A minibinder against thioredoxin from Bacilli

The binder covers a surface of thioredoxin where loops meet the ends of helices. An exposed tryptophan, a proline and methionines lie among open stretches of backbone, with charged side chains around the rim.

Target sequence: MVKEITDATFEQETSEGLVLTDFWATWCGPCRMVAPVLEEIQEERGEALKIVKMDVDENPETPGSFGVMSIPTLLIKKDGEVVETIIGYRPKEELDEVINKYV

Starting binder, 69 residues: QRGEQAFAAFAKRGLQLPVALAGRGDPRWRAAWARLRERMRREYARFFEPEEFEAFLDYMQRQAERLAQ

Modelled complex:
């Protein structure tokens, strides 16, 4: 289950291990399309990957600090360092290929 | 879907200039964004519900303004 996080908890939730953050908003149709794909990936990867999500309307500070210009944006951090930024909807196969580089 | 994916790809490429200008505080980012925004409306608005499309544009505007500060 993909955990919802906030500006206040972002650093704590994403500082260790391999973490994918989904920046989304309720008005974003493509964000709704990517959500079930991320739930499937989270279930498949277990502890190897932590997936979290952040509503950009409720939490403006974090997406601003990473220069997020459009959503969905998927930010992948490994041990606190950003290693990938994926902009726009991508099918599961493409996301798996990117993730596999870091597991 | 296909139209939404085309919009995302177009936005990624088209935003490069206004974002670069905004990031260095160059006020010309506003004109670059205005031109891109008009082209987005003309070519991509039809693939979205009107409120959703304008929300995407509003978000891009807000993010550019944040970079320019």
């Amino acid at each position: 289950m993909v955990k919802e996080i906030t500006d206040a908890t972002f650093e704590q939730e994403t500082s260790e291990g391999l973490v994918l953050t989904d920046f989304w908003a309720t008005w974003c149709g493509p964000c709704r399309m990517v959500a079930p794909v991320l739930e499937e990936i989270q279930e498949e990867r277990g502890e190897a990957l932590k997936i979290v999500k952040m509503d950009v309307d409720e939490n403006p500070e974090t997406p601003g600090s990473f220069g997020v210009m459009s959503i969905p944006t998927l930010l992948i951090k490994k041990d606190g360092e950003v290693v990938e930024t994926i902009i726009g909807y991508r099918p599961k196969e493409e996301l798996d290929e990117v993730i596999n580089k870091y597991v | 879907q296909r139209g939404e994916q085309a919009f995302a790809a177009f936005a990624k490429r088209g935003l490069q200039l206004p974002v670069a200008l905004a990031g260095r505080g160059d006020p010309r980012w506003r004109a670059a964004w205005a031109r891109l925004r008009e082209r987005m409306r003309r070519e991509y608005a039809r693939f979205f519900e009107p409120e959703e499309f304008e929300a995407f544009l509003d978000y891009m505007q807000r993010q550019a303004e944040r970079l320019a500060q």

All structures and binding outcomes here are computed predictions, not measurements. Each variant is made from, and compared with, the baseline, meaning the best design so far.

1. The predicted effect of E4M on binding is neutral. In the binder's first helix, E4 rests against target P30, and methionine reaches target M33 as well. The added nonpolar contact brings no clear advantage, so the swap is not kept.

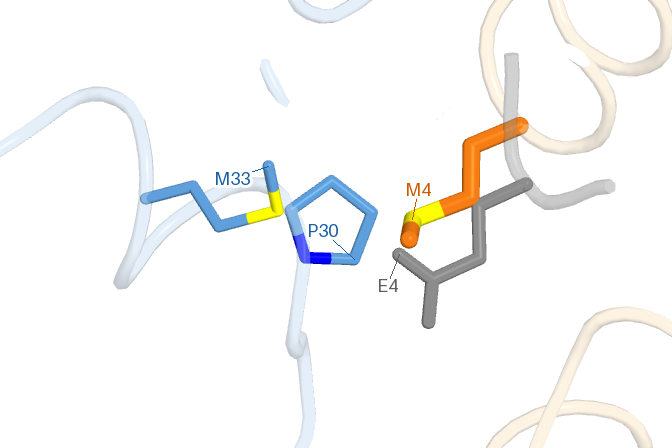
E4M beside target P30 and M33, with the old side chain in gray, the new one in orange and target residues in blue. In every panel, a dashed line is a polar contact in that particular model; some don't hold up in repeat predictions, and the text doesn't count them.

2. Relative to the baseline, K12A with F56W and Y59V is predicted to bind far worse. In the binder's third helix, F56 lies against target W27, C28, P30 and I71, while Y59 spans target W27, V56 and V68 through S70. The variant cannot be placed reliably. Enlarging one ring and removing the other may spoil the fit, though no swap is isolated.

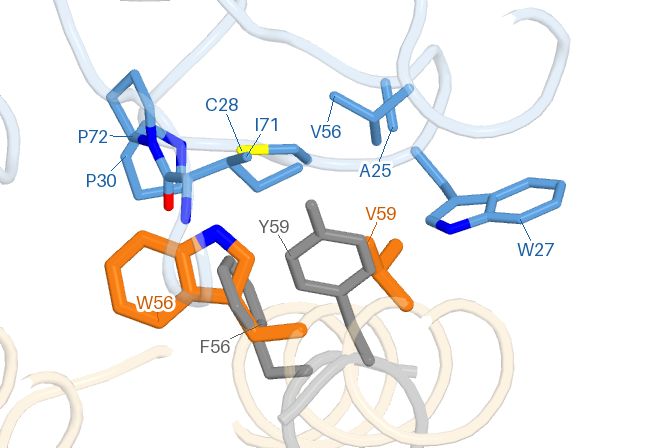
Y59V and F56W among target residues including W27, P30, V56 and I71.

3. For the Q63H variant, the prediction is much weaker binding. Binder Q63, in the third helix, hydrogen-bonds to the backbone of target V68 and touches V68 and M69. Histidine leaves the binding position uncertain, perhaps because its rigid ring fits poorly where a flexible amide can settle.

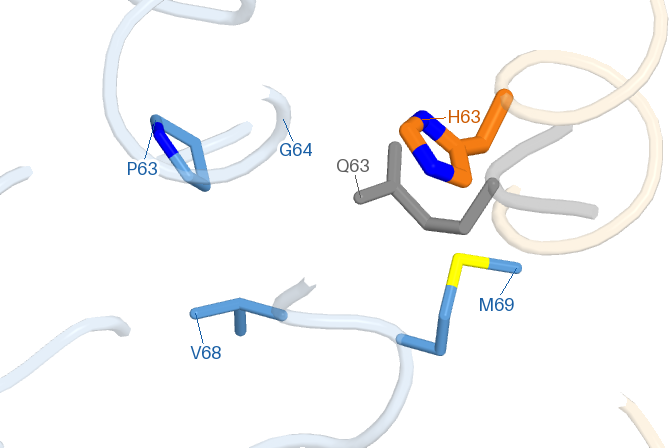
Q63H near target P63, G64, V68 and M69.

4. Pairing Q5R with E52D is expected to strongly disfavor complex formation. In the baseline, first-helix Q5 grazes target Y89, and third-helix E52 hydrogen-bonds to the backbone of target G29. No dependable arrangement emerges for the variant, so the contacts cannot divide the loss between the swaps.

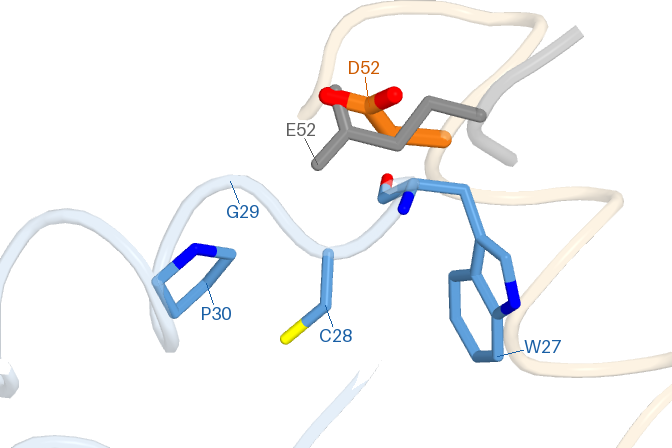
E52D beside target W27, C28, G29 and P30.

5. The computed effect of E52D alone is negative. Aspartate leans on target W27 but loses the hydrogen bond to G29, plausibly because it is one carbon shorter. The setback is smaller than with Q5R present, which suggests that the arginine adds harm in that pairing.

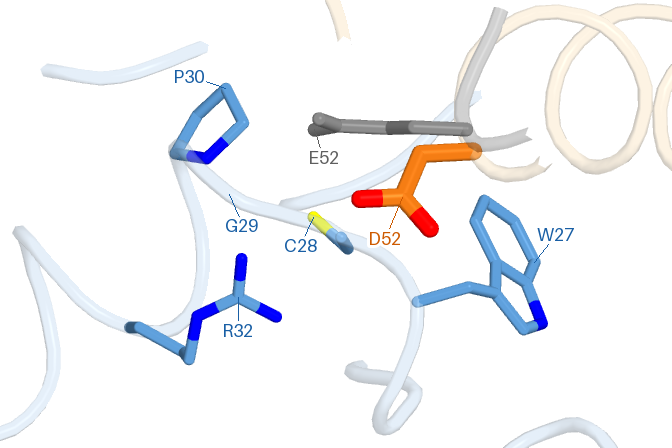
E52D with target W27 through P30 and R32.

6. Against the baseline, Y59S with R62M and L67Q is modelled as binding far worse. These third-helix swaps remove the broad ring of Y59, the charge that pairs R62 with target D57, and a leucine that brushes target M69. Any of these losses could contribute, and the variant has no trustworthy placement.

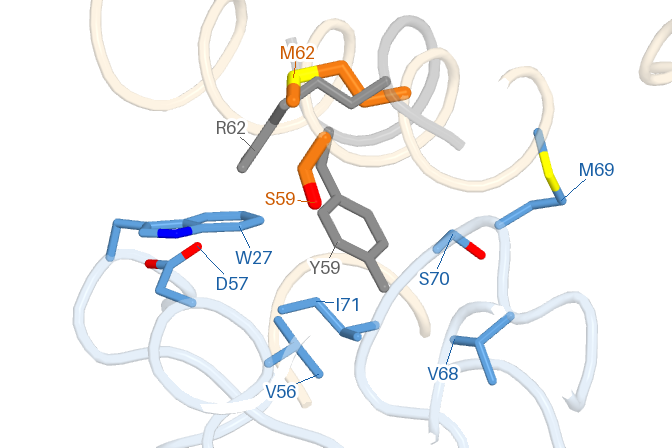
Y59S and R62M laid onto the baseline's pose, near target W27, V56, D57 and M69.

7. For the variant combining E4D, F56Y and M60F, the forecast is much poorer binding. Beforehand, binder E4 and F56 both touch target P30, and M60 skims target M69 and S70. Extra bulk at 56 and 60 may crowd the third helix's binding face, but the new complex is too uncertain to confirm this.

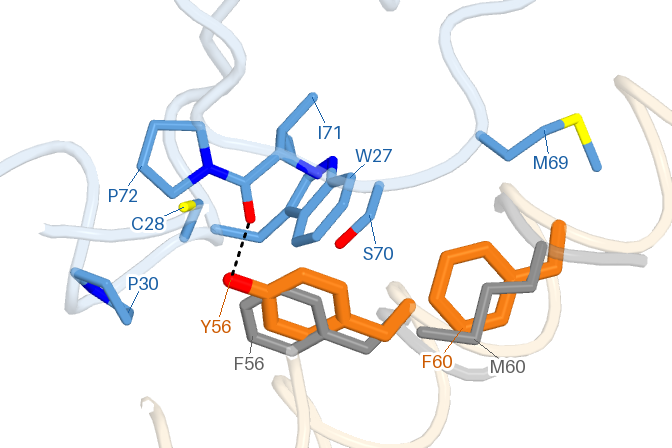
F56Y and M60F near target W27, P30, M69, S70 and I71.

8. Y59W together with R66Q is predicted to weigh heavily against complex formation. Binder Y59 fits between target W27 and the loop carrying M69, while R66, farther along the helix, meets target G64. Tryptophan may be too large for the tyrosine's place, although the new contacts are unresolved and R66Q could share the blame.

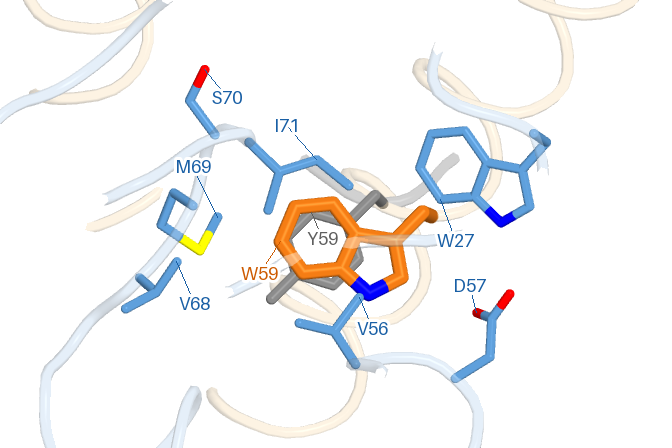
Y59W among target W27, V56, D57 and V68 through I71.

9. The modelled effect of A9D with K12E is positive. In the first helix, K12 sits close to the like charge of target R90, whereas E12 lies against target I87. Position 9 has no steady contact before or after, and binder Y59 loses its contact with target S70. A more negative helix plausibly suits R90, though neither swap is tested alone. Both enter the baseline.

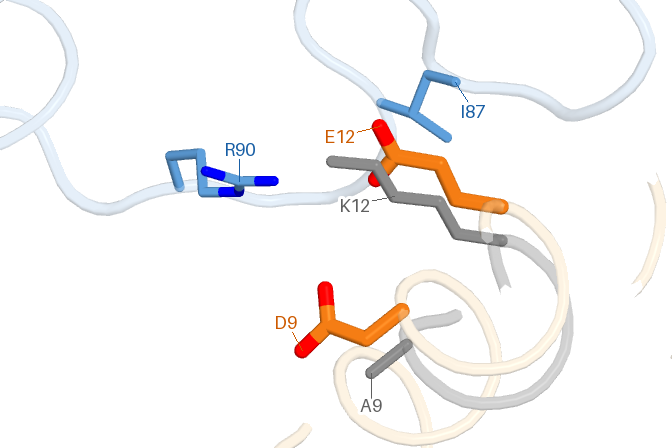
K12E and A9D with target I87 and R90.

10. Relative to this new baseline, E52V is expected to bind far worse. Valine only grazes target W27, and its short, nonpolar side chain cannot replace the hydrogen bond to the backbone of G29. As with aspartate, the result suggests that this position needs a polar group with enough reach.

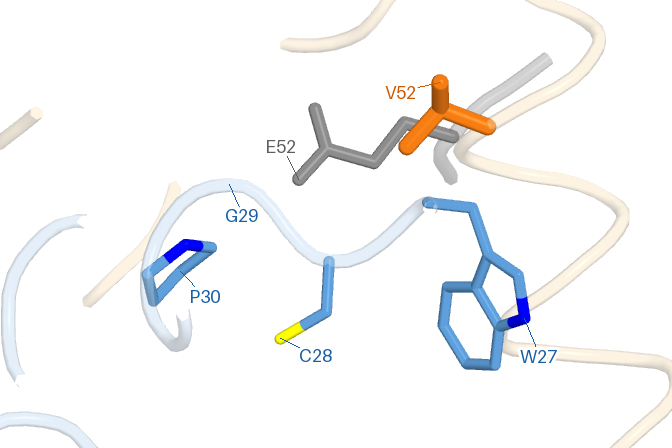
E52V beside target W27, C28, G29 and P30.

11. For F56Q, the prediction is much stronger binding. Glutamine gives up the ring's contacts with target C28 and P30, keeps W27 and I71, adds S70, and hydrogen-bonds to the backbone of I71. Its amide probably satisfies a backbone group that phenylalanine can only cover. Elsewhere, binder D9 gains a salt bridge to target R90, and binder E52 gains one to R32 along with contact with W27. Binder Q5 and Y59 lose hydrogen bonds to the target backbone at Y89 and V68, respectively. The swap is carried forward.

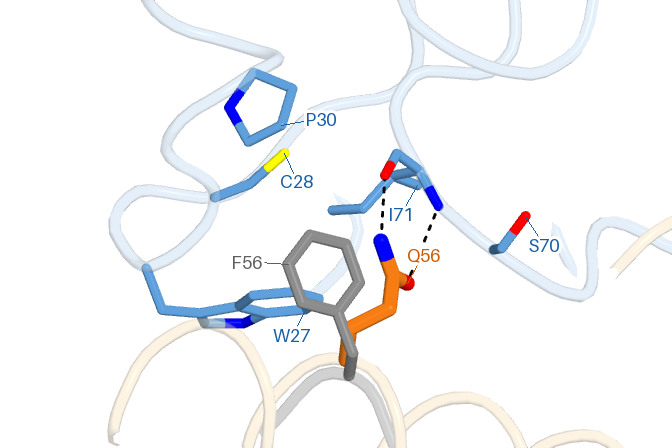
F56Q with target W27, C28, P30, S70 and I71.

12. Combining E52A, Y59A and R62D is computed to strongly disfavor the complex. The alanines remove the groups with which binder E52 holds target G29 and R32, and Y59 covers target W27, V56, M69 and S70. R62D puts an acid where a salt bridge to target D57 stood. Lost contacts and repulsion are both plausible causes, but the variant has no reliable pose.

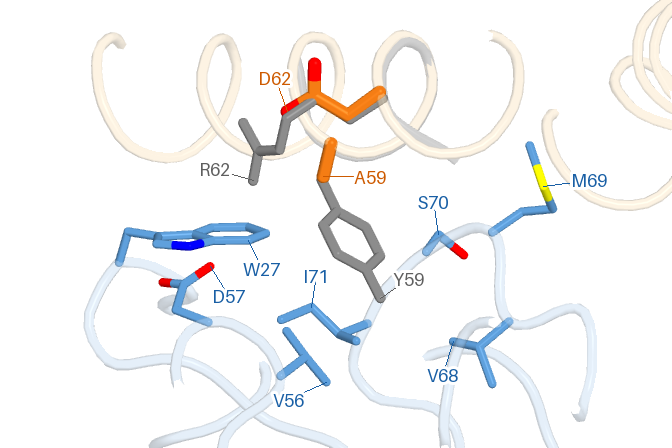
Y59A and R62D laid onto the baseline's pose, near target W27, V56, D57 and M69.

13. The expected effect of Q1N with G23R is neutral. At the binder's tip, Q1 rests on target M33, whereas asparagine just brushes Y89. In the first helix, position 23 goes from no steady contact to a faint one with target G67. Both sites appear peripheral, and the baseline stands.

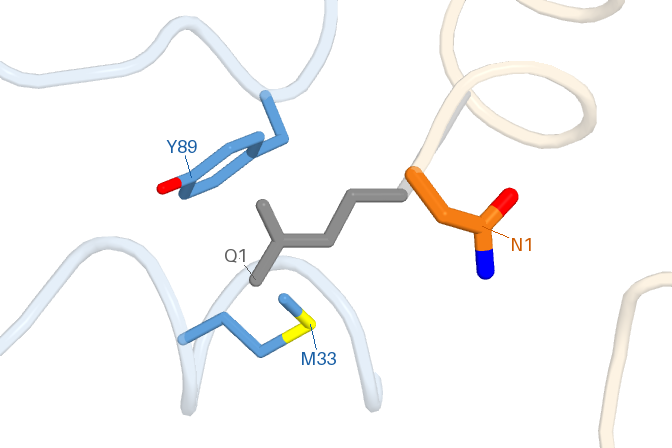
Q1N with target M33 and Y89.

14. Compared with the baseline, Q1N alone is predicted to bind about the same. The shorter amide makes only glancing contact with target M33 and Y89, so glutamine's firmer contact with M33 seems to matter little. Q1 stays.

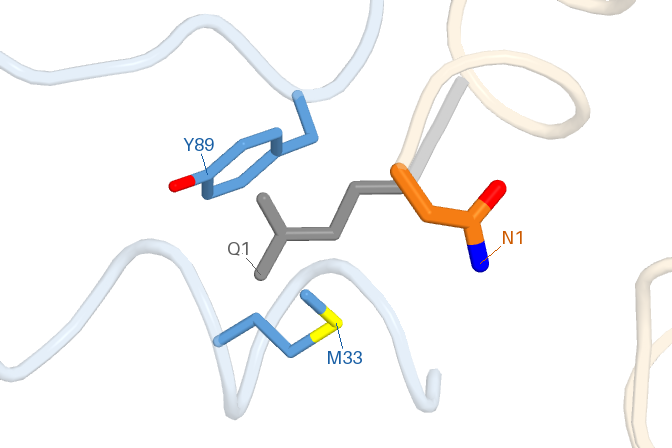
Q1N as a single swap, near target M33 and Y89.

15. For the variant with E4I, G23R and A64L, the forecast is better binding. Binder I4 adds target M33 to the existing P30 contact, R23 grazes target G67, and third-helix L64 settles against target M69, which alanine hardly reaches. Binder Q63 loses its hydrogen bond to target V68. Wider nonpolar coverage may explain the gain, but no swap earns sole credit, and E4M made the same contacts as I4 without benefit. All three join the baseline.

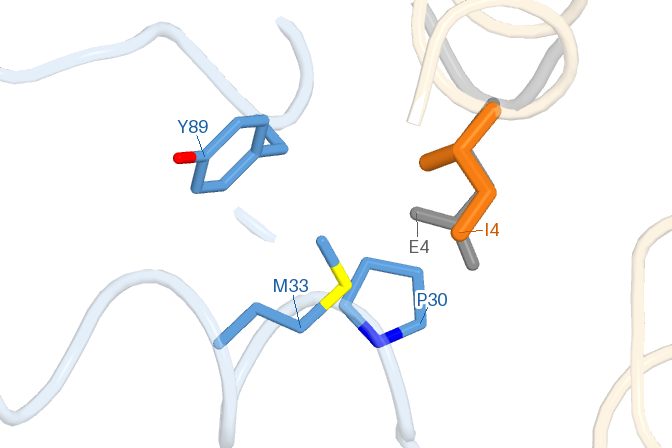
E4I beside target P30, M33 and Y89.

16. A55M is predicted to leave complex formation essentially unaffected. Alanine and methionine at this third-helix position both lie against target W27. The longer side chain finds no additional partner, and A55 is retained.

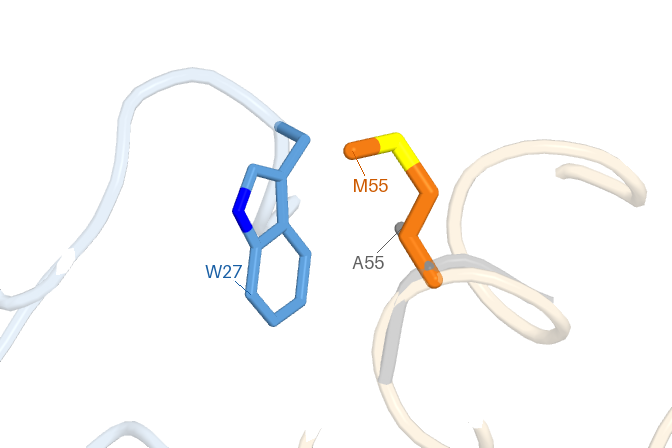
A55M next to target W27.

17. The computed effect of E52R on binding is negative. Arginine keeps contact with target W27 and hydrogen-bonds to the backbone of T26 and W27. However, it loses the bond to G29 and replaces the salt bridge to target R32 with a close like charge. The new bonds apparently do not repay these costs, so E52 remains.

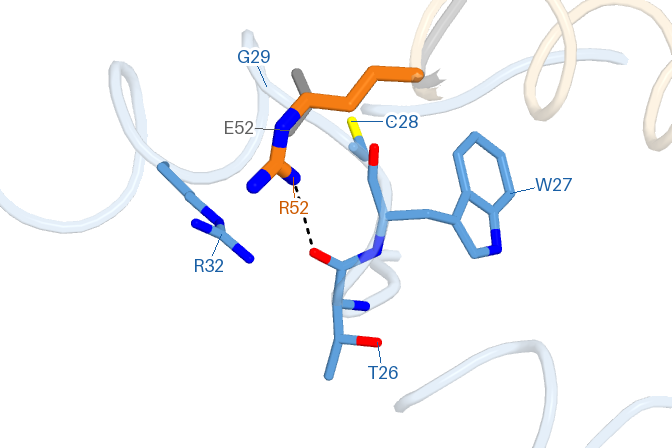
E52R with target T26 through G29 and R32.

The best design overall is variant 15, which carries E4I, A9D, K12E, G23R, F56Q and A64L and is predicted to bind far better than the start.

Final sequence: QRGIQAFADFAERGLQLPVALARRGDPRWRAAWARLRERMRREYARFFEPEEFEAQLDYMQRQLERLAQ

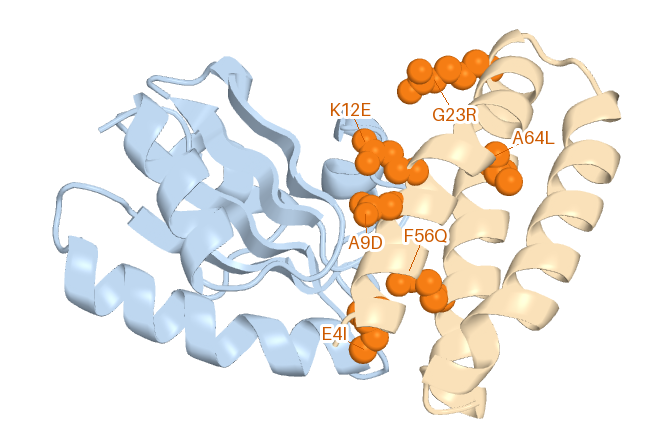
The whole final complex, with the target in pale blue, the binder in pale orange and side chains that differ from the start as orange spheres.

The predictions favor a binder whose third helix combines packing around target W27 with hydrogen bonds to the neighboring backbone. The clearest preferences are glutamine at binder position 56, bonding to target I71, and glutamate at 52, reaching target G29 and R32. Glutamine is also preferred to histidine at 63, although its backbone bond appears dispensable. Binder Y59 supplies broad aromatic contact and R62 pairs with target D57, but both are varied only in combinations.

Around this core, the favored design offers acidic residues at 9 and 12 near target R90, nonpolar side chains at 15, 19 and 64 against target M69, and isoleucine at 4 over target P30 and M33. Binder positions 1 and 55 tolerate the swaps tried. The predictions argue against shortening E52 or removing or reversing its charge and, less directly, against larger rings at 56, replacing Y59, and placing like charges beside target D57 or R90.